The starting design is a 75-residue minibinder modelled against a nucleotidyltransferase family protein from Oligoflexus. It lays its third strand along a strand of the target and rests a helix against a nearby loop.

Target sequence: MISALLLAAGQGSRMNYQAKALLSLGHTTFVQHALQQLADAGMDEIILVTGAQRGAVWGAAVQQAADDSVQRPPLREAHNPNYQTGILSSIQTGLQAVHPQSEAVLITLVDLPFLKAEDYRAASDHWRCGDAYTLLRAWSEGQPAHPVIIPLAYFSQIMEQPPSDKGCSFLFKKYPERVRFHEVARGRIDIDTIEDYHAHITS

Starting design: MSEEQKRLEKEFPEEVKKARELIKEYFPPEIKVSYIKFENYRGKLWVIIEPRGIKTLYPVSSLREELENDKELFQ

A model of the two together, with the target as the first chain:
């Protein structure tokens, strides 16, 4: 059982303080697109970590999940009121909602609209080639990328961390011999500014 | 209770009643499930509940099975 943590809590000051999860991607939103890709990848549950504009983000997620006639994984919301302290607080919030039978979490972000179901499935398959201590870190063009997969063995260490903007990178530094790199062609294309949105979405 | 929730209860009276009874039966009294919201998408009824502060979306048609699959999460 691999649980997806979809981090959707942030708002961009450079995006007029709108939740990135609600940005349009054709006829859907970023959150709806990410949910579809994670479901199609065969995730065993999806934990949507909300923060800014919680009601609207969850409402968009429910609309996507309920509109699909195909069998879907369970969809849960974990709300992080402290999302402004950094991305680690959102990861910690999501871990508290993970099903007890989960063996690992796949962590991804809502502002990565070019990641597809095949990317998430390939990362999951690659992680399963390792063992119960394998850390999987996506890699693109010589740089860290998403998704990452963190097995159960490290959850308590994540929960003990102070606030941080660096997510789980401390694990990759602490256990470099347990890190397996996974190439993802589109794992670094994120949307952080209005200029990014126009360059990649509306152009 | 919103006007939409009142409308859904009128449209799906037996399904809503059965879902509420099942939720009450499933959770022990010390786990109060006060958040219960129904949604209708294309004629299919869904329910959102928030036991222990975790919102989960369930299809009403298979609610018993879904709650059983999640029992360890809410213990």
């Amino acid at each position: 059982m691999i649980s997806a943590l979809l981090l959707a809590a942030g708002q961009g000051s450079r995006m007029n303080y709108q939740a990135k999860a609600l940005l349009s991607l054709g006829h859907t939103t970023f959150v709806q697109h990410a949910l579809q890709q994670l479901a199609d990848a065969g995730m065993d549950e999806i934990i949507l970590v909300t923060g800014a504009q919680r009601g609207a983000v969850w409402g968009a997620a429910v609309q996507q999940a309920a509109d699909d006639s195909v069998q879907r994984p369970p969809l849960r919301e974990a709300h992080n009121p402290n999302y402004q302290t950094g991305i680690l607080s959102s990861i910690q919030t999501g871990l508290q909602a993970v099903h007890p039978q989960s063996e690992a979490v796949l962590i991804t972000l809502v502002d990565l609209p070019f990641l597809k179901a095949e990317d998430y499935r390939a990362a999951s398959d690659h992680w399963r080639c390792g063992d119960a201590y394998t850390l999987l870190r996506a890699w693109s063009e010589g740089q860290p990328a998403h998704p990452v997969i963190i097995p159960l063995a490290y959850f308590s260490q994540i929960m003990e961390q102070p606030p941080s903007d660096k997510g789980c990178s401390f694990l990759f530094k602490k256990y470099p011999e347990r890190v397996r790199f996974h190439e993802v062609a589109r794992g670094r294309i994120d949307i952080d500014t209005i200029e990014d949105y126009h360059a990649h979405i509306t152009s | 209770m919103s006007e939409e929730q009142k409308r859904l209860e009128k449209e799906f009276p037996e399904e809503v009643k059965k879902a509420r009874e099942l939720i009450k039966e499933y959770f022990p009294p010390e786990i109060k499930v006060s958040y219960i919201k129904f949604e209708n998408y294309r004629g299919k009824l869904w329910v959102i509940i928030e036991p222990r502060g975790i919102k989960t979306l369930y299809p009403v048609s298979s609610l018993r099975e879904e709650l059983e699959n999640d029992k360890e999460l809410f213990q």

Binder K55 and L57 make backbone hydrogen bonds to target E77 and L75, joining the strands edge to edge. On one side of this seam, the binder's sheet covers target W58, V62 and A66. On the other, its third helix reaches target R76 and the loop from H99 to Q101. Every structure and every effect on binding here is a computational prediction, with nothing measured. Each variant is built on, and compared with, the best design so far, the incumbent.

We begin with L to K at position 57, in the third strand, and E to D at position 72, in the third helix. Placed in the incumbent, they shift predicted binding very unfavorably. L57 packs against target V62 and E72 hydrogen bonds to target Q101, but the variant has no reliable pose to compare. A charge on a greasy patch and a shorter reach could both contribute.

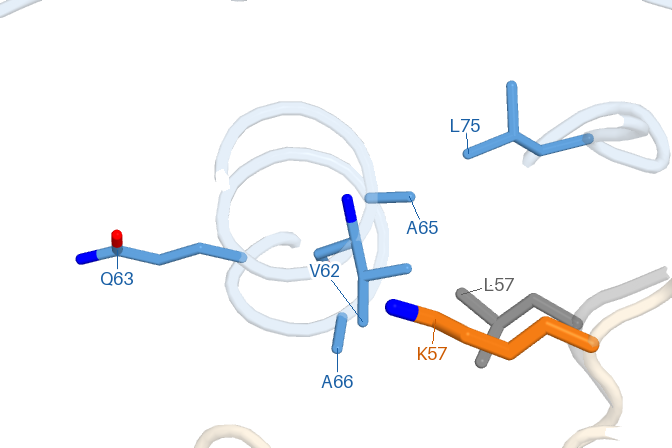
L to K at 57, overlaid on the earlier pose near target V62 and L75, with the old side chain gray, the new one orange and target residues blue. Here and below, any dashes link polar atoms that lie close in one sampled model; the text goes by what most predictions agree on, which may be fewer bonds.

Next come W to F at position 46, in the second strand, and D to Y at position 70, in the third helix. Our calculations indicate that they strongly disfavor complex formation. No convincing pose emerges. The smaller ring may cover target A66 less well, and tyrosine cannot replace the salt bridge from D70 to target R76.

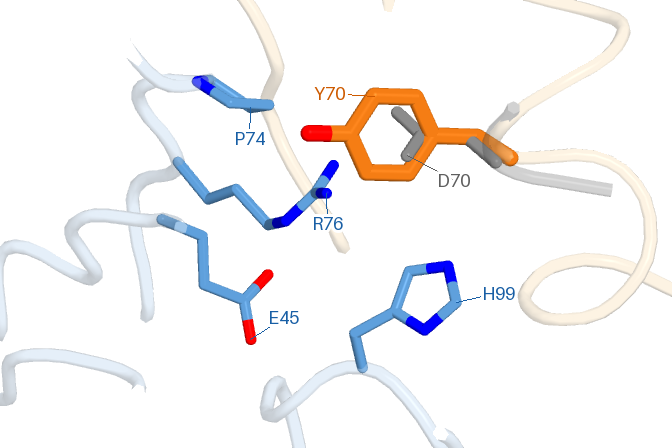
D to Y at 70, overlaid on the earlier pose near target R76 and H99.

As far as predicted binding goes, R to Q at loop position 42 with E to D at position 72 is detrimental. Glutamine gives up the salt bridge to target D67, and aspartate only grazes target P100 and Q101, where glutamate packed and hydrogen bonded. Both side chains seem too short for the job.

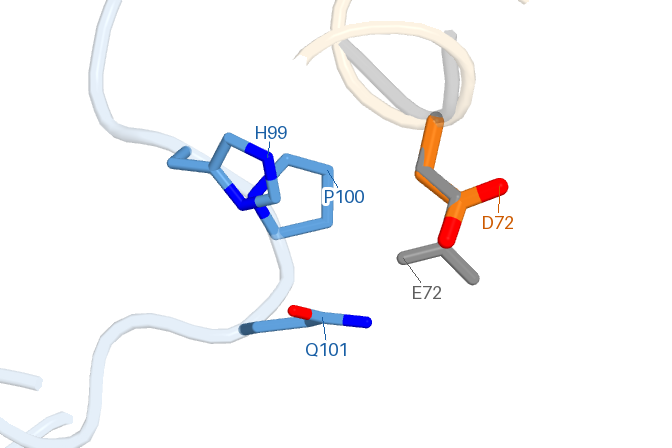
E to D at 72, beside target P100 and Q101.

Carrying K to E at position 55, in the third strand, and N to T at position 69, in the third helix, the binder is predicted to bind far worse than the incumbent. Its placement becomes uncertain. K55 lies on target W58 and pairs with target E77, so reversing its charge plausibly brings repulsion, though N69's hydrogen bond with target H99 may also suffer.

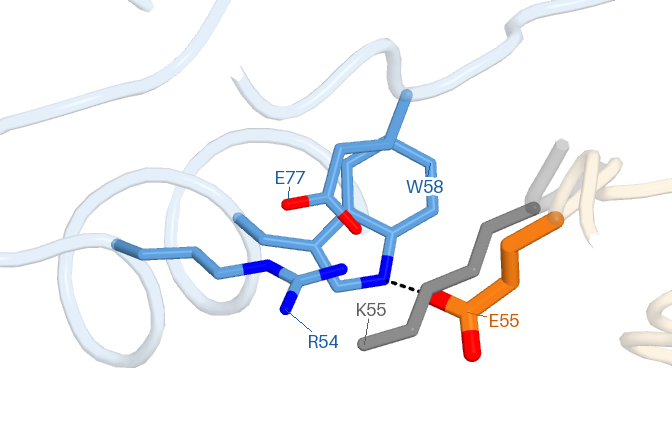
K to E at 55, among target R54, W58 and E77.

L to F at position 73, in the third helix, renders the binder much less potent in the prediction. Leucine nestles among target R76, H99 and P100, while phenylalanine trades P100 for A97. Binder N69 loses its bond to target H99, E72 its packing on target Q101, and E50 its salt bridge to target R54. The bulky ring appears to unseat the helix.

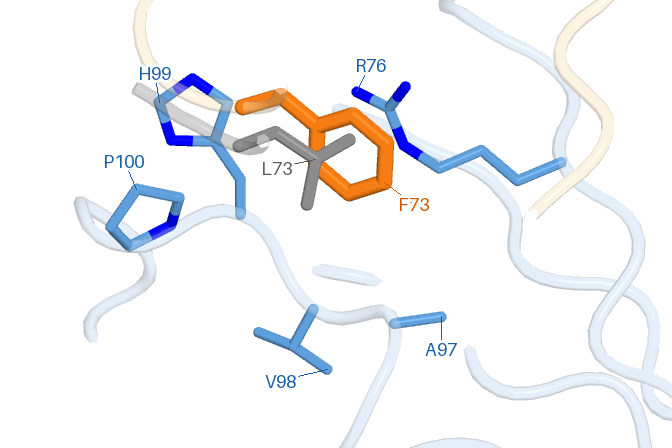
L to F at 73, with target R76, A97, H99 and P100.

Once Y to E at position 41, in the first strand, and R to N at position 42 are introduced, the modelled interaction weakens sharply. There is no dependable pose. The pair removes a ring from target A66 and a positive partner from target D67, and the added acid may be unwelcome near that acidic loop.

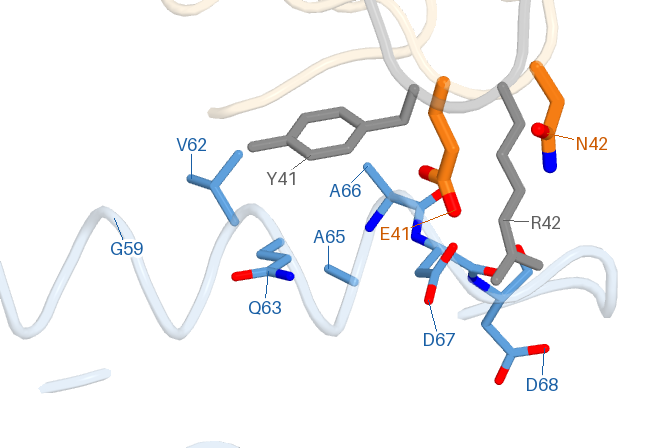
Y to E at 41 and R to N at 42, overlaid on the earlier pose near target A66, D67 and D68.

I to L at position 54, in the third strand, shifts predicted binding very unfavorably. Isoleucine packs against target R76 and A97, and with leucine the model cannot place the binder confidently. Isoleucine branches next to the backbone, which suits strands, but that is a thin explanation for so large an effect.

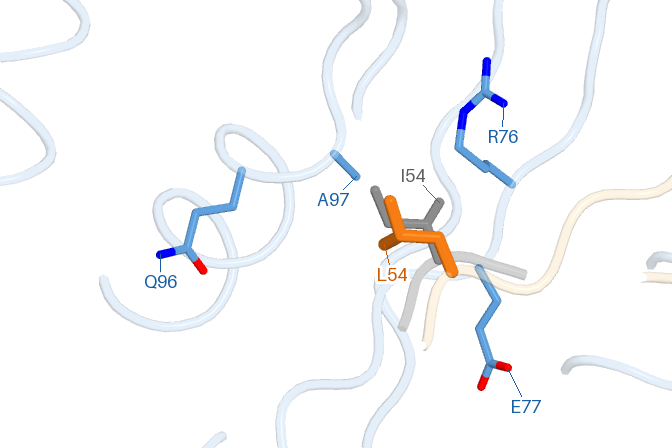
I to L at 54, near target R76 and A97.

Our calculations indicate that L to V at position 73 strongly disfavors complex formation. No trustworthy pose remains. Valine is shorter and less comfortable in a helix, so it may not reach target H99 and P100. Taken with phenylalanine, this suggests a niche that fits leucine closely.

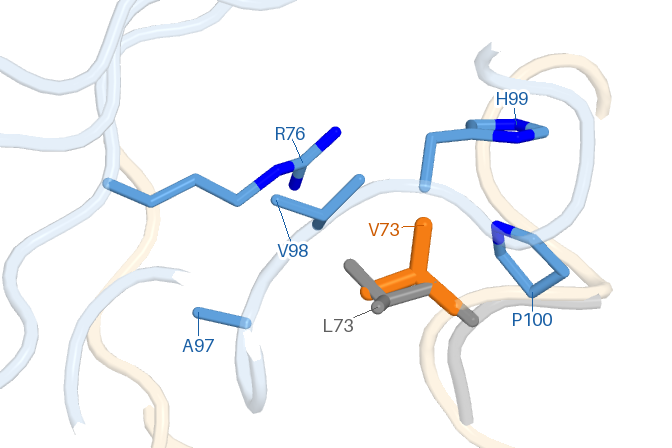
L to V at 73, near target R76, H99 and P100.

For predicted binding, S to K at position 61, in the loop after the third strand, is beneficial. Neither residue holds a steady contact with the target. Elsewhere, binder W46 gains packing on target D67 and D68, and L57 on target A65. Extra positive charge may suit that acidic loop, but the link is indirect. This variant becomes the incumbent.

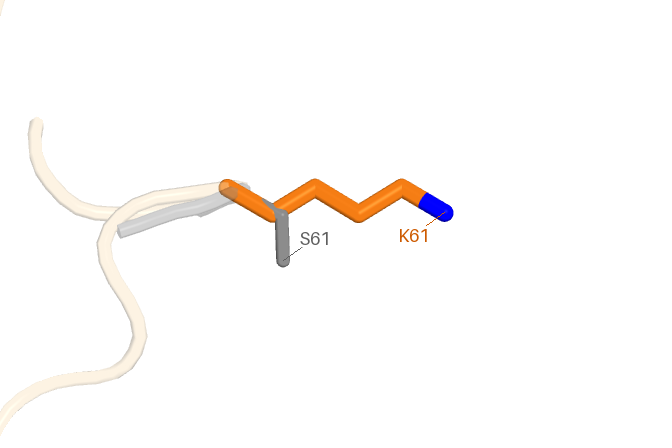
S to K at 61, with no target residue close enough to be drawn.

Carrying Y to V at position 41 and K to R at position 55, the binder is predicted to bind better than the incumbent. Valine keeps only target A66, where tyrosine by now also touches V62 and Q63. Arginine preserves lysine's contacts with target W58 and E77, still close to the like charge of target R54. Binder R42 gains a hydrogen bond to the backbone of target Q63, while E50 loses its salt bridge to target R54. Neither change can be credited alone, and both are carried forward.

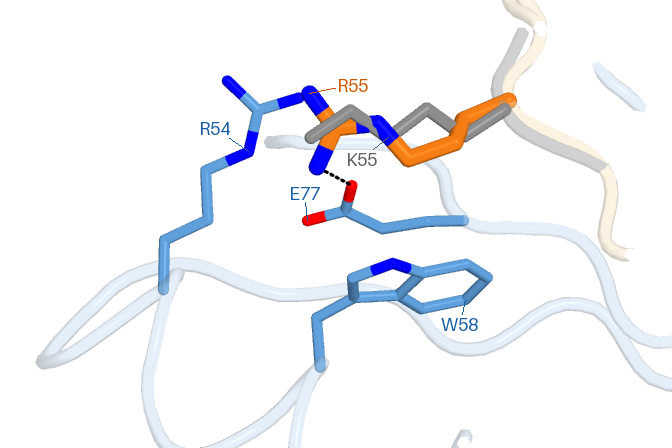
K to R at 55, among target R54, W58 and E77.

R to W at position 55 renders the binder far less potent, by our calculations. The backbone bond to target E77 survives, but the salt bridge and the packing on target W58 and E77 disappear. Strand pairing alone seems insufficient here without a long, positive side chain.

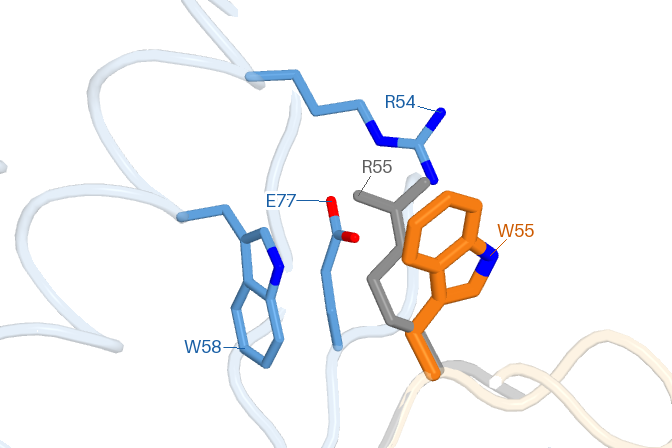
R to W at 55, beside target W58 and E77.

Once I to V at position 54 and K to L at position 61 are introduced, the predicted interaction weakens. Valine still meets target R76 and A97, leucine loses lysine's glancing touch on target D68, and binder E72 slips off target P100. Thinner packing or the missing charge could be responsible.

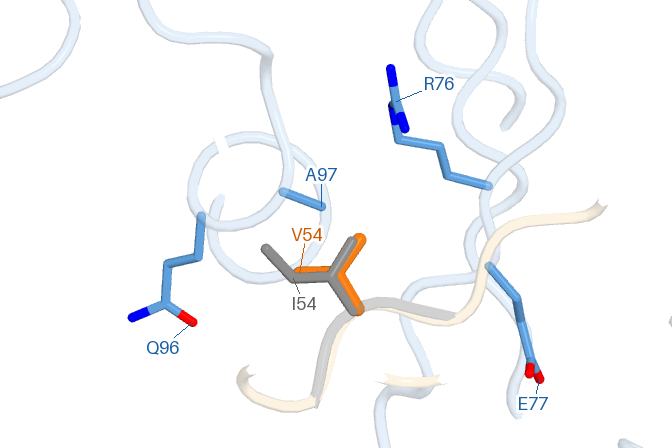
I to V at 54, near target R76 and A97.

R to L at position 42 and R to N at position 55, placed in the incumbent, shift computed binding very unfavorably. Leucine cannot make arginine's hydrogen bonds to the backbone of target Q63 and A66. Asparagine still touches target W58, but offers target E77 a hydrogen bond in place of a salt bridge. Binder I48 and E72 also lose packing, and the return of E50's salt bridge to target R54 does not appear to compensate.

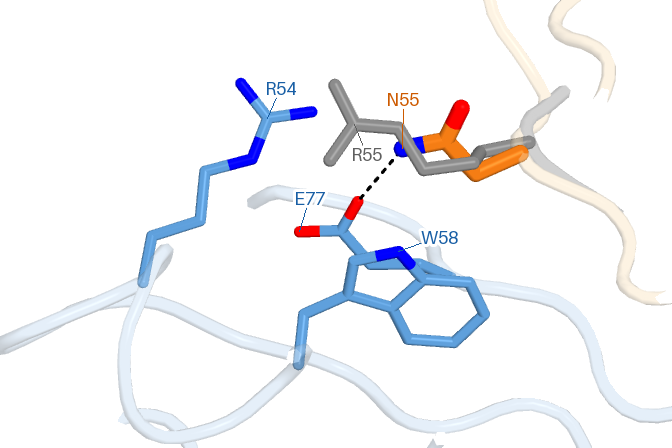
R to N at 55, with target R54, W58 and E77.

Our calculations indicate that P to A at position 51, in the second strand, with P to R at position 59, in the third, favors complex formation. Neither proline has a steady target contact, nor does the alanine. The arginine, however, packs against target D68 and forms a salt bridge with it. That is the visible gain, though removing prolines may also relax the strands. Both changes join the incumbent.

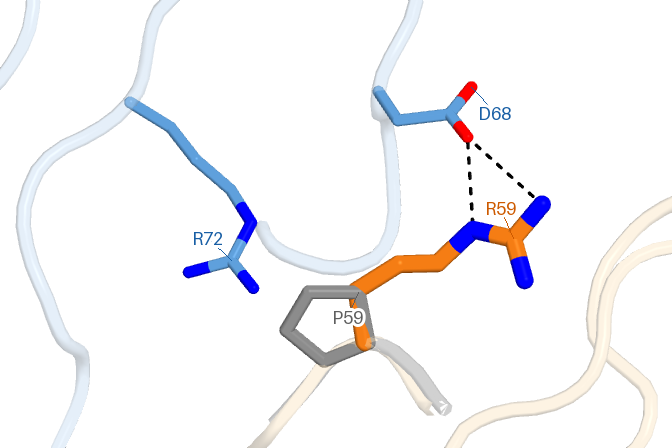
P to R at 59, near target D68 and R72.

As far as modelled binding goes, I to L at position 54 with D to N at position 70 is detrimental. In this background leucine keeps target R76 and A97 and adds A78. Neutral asparagine forfeits the salt bridge to target R76, while binder T56 loses its hold on that arginine and L73 leaves target H99. The cluster around R76 seems to loosen, though leucine has also fared poorly alone.

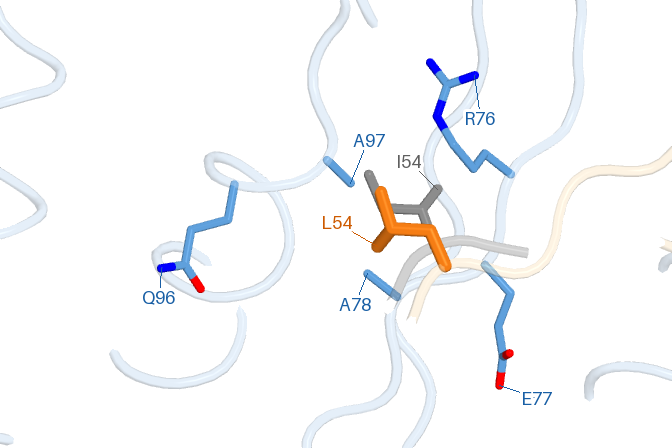
I to L at 54, with target R76, A78 and A97.

Carrying L to F at position 57 and L to D at position 73, the binder is expected to bind far worse than the incumbent. The model settles on no clear pose. A ring may crowd target V62, A65 and A66, where L57 now packs, and aspartate puts a charge where L73 makes nonpolar contact with target P100.

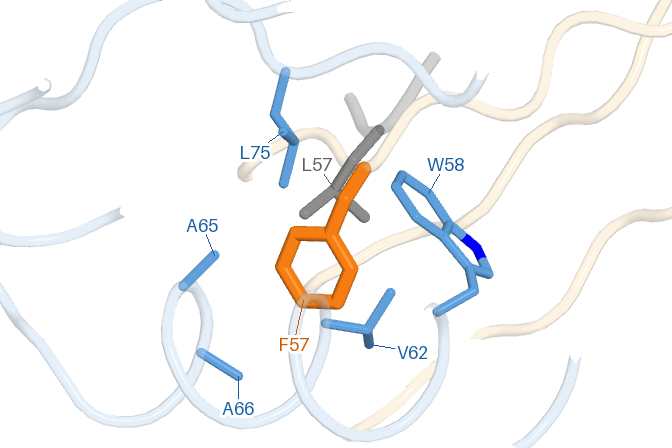
L to F at 57, near target V62, A65 and A66.

T to L at position 56, in the third strand, renders the binder less potent in the model. Leucine still packs on target R76 but has no hydroxyl to hydrogen bond with it. Binder L57 gains target W58, yet W46 and E66 lose target R72, and R59 its packing on target D68. Threonine may help set the angle of the whole sheet.

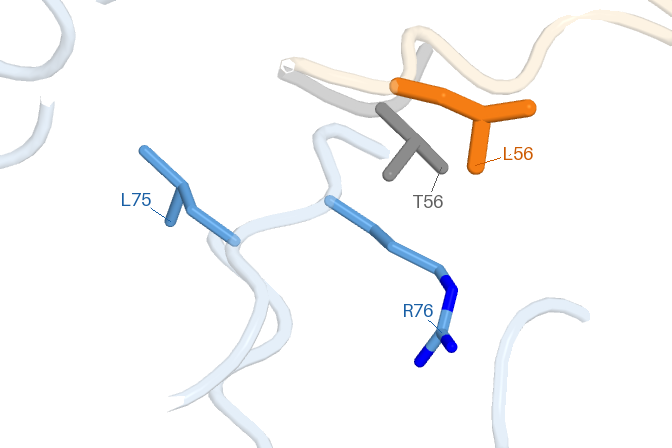
T to L at 56, beside target L75 and R76.

Once W to F at position 46 and T to D at position 56 are introduced, the predicted interaction weakens greatly. Aspartate gains a salt bridge to target R76, but phenylalanine keeps only target A66, where tryptophan also spans D67, D68 and R72. Binder R42 and K44 find new hydrogen bonds, while L57 loses target A65 and A66. The lost packing may outweigh the new polar contacts, although the two changes cannot be separated.

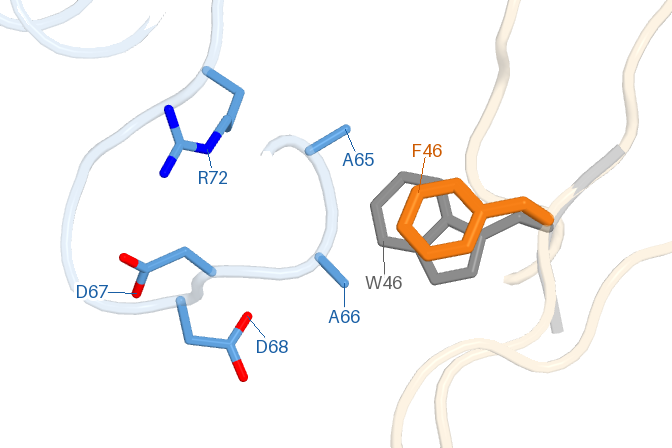
W to F at 46, with target A66, D67, D68 and R72.

The best design overall is the one that gained A51 and R59, on top of V41, R55 and K61. It has a confidently modelled interface and is predicted to bind far better than the start.

Final design: MSEEQKRLEKEFPEEVKKARELIKEYFPPEIKVSYIKFENVRGKLWVIIEARGIRTLYRVKSLREELENDKELFQ

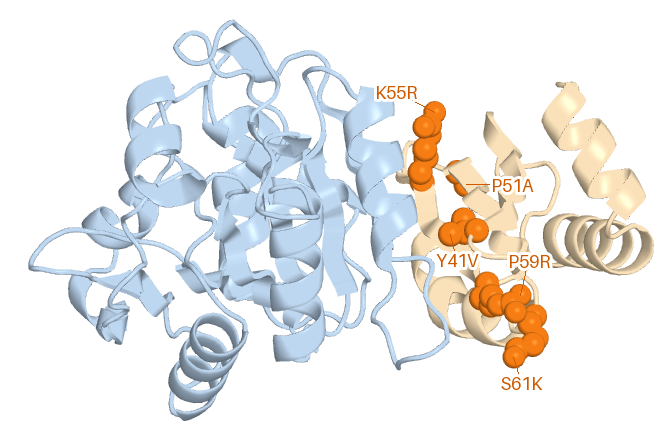
The final complex, with the target pale blue, the binder pale orange and the side chains that differ from the start as orange spheres.

For this target, the predictions favor a binder strand paired with target L75 and E77. Along it they prefer isoleucine at 54, threonine at 56 to hydrogen bond with target R76, a long positive side chain at 55 for target E77, and leucine at 57 against target V62, A65 and A66. The binder's helix does best with leucine at 73 against target H99 and P100, an acid at 70 for target R76, and glutamate's reach at 72 for target Q101.

Around the target's acidic D67 and D68, the predictions favor broad tryptophan cover from binder position 46 and positive residues at 42, 59 and 61, with K44 also pairing with target D68 in the final model. Position 41 can be as small as valine. Many of these preferences rest on paired changes, and the firmest come from single ones at 54, 55, 56, 61 and 73. The calculations argue against stripping those positive charges, putting charge on the nonpolar contacts, or assuming that a similar hydrophobic residue will do at 54 or 73.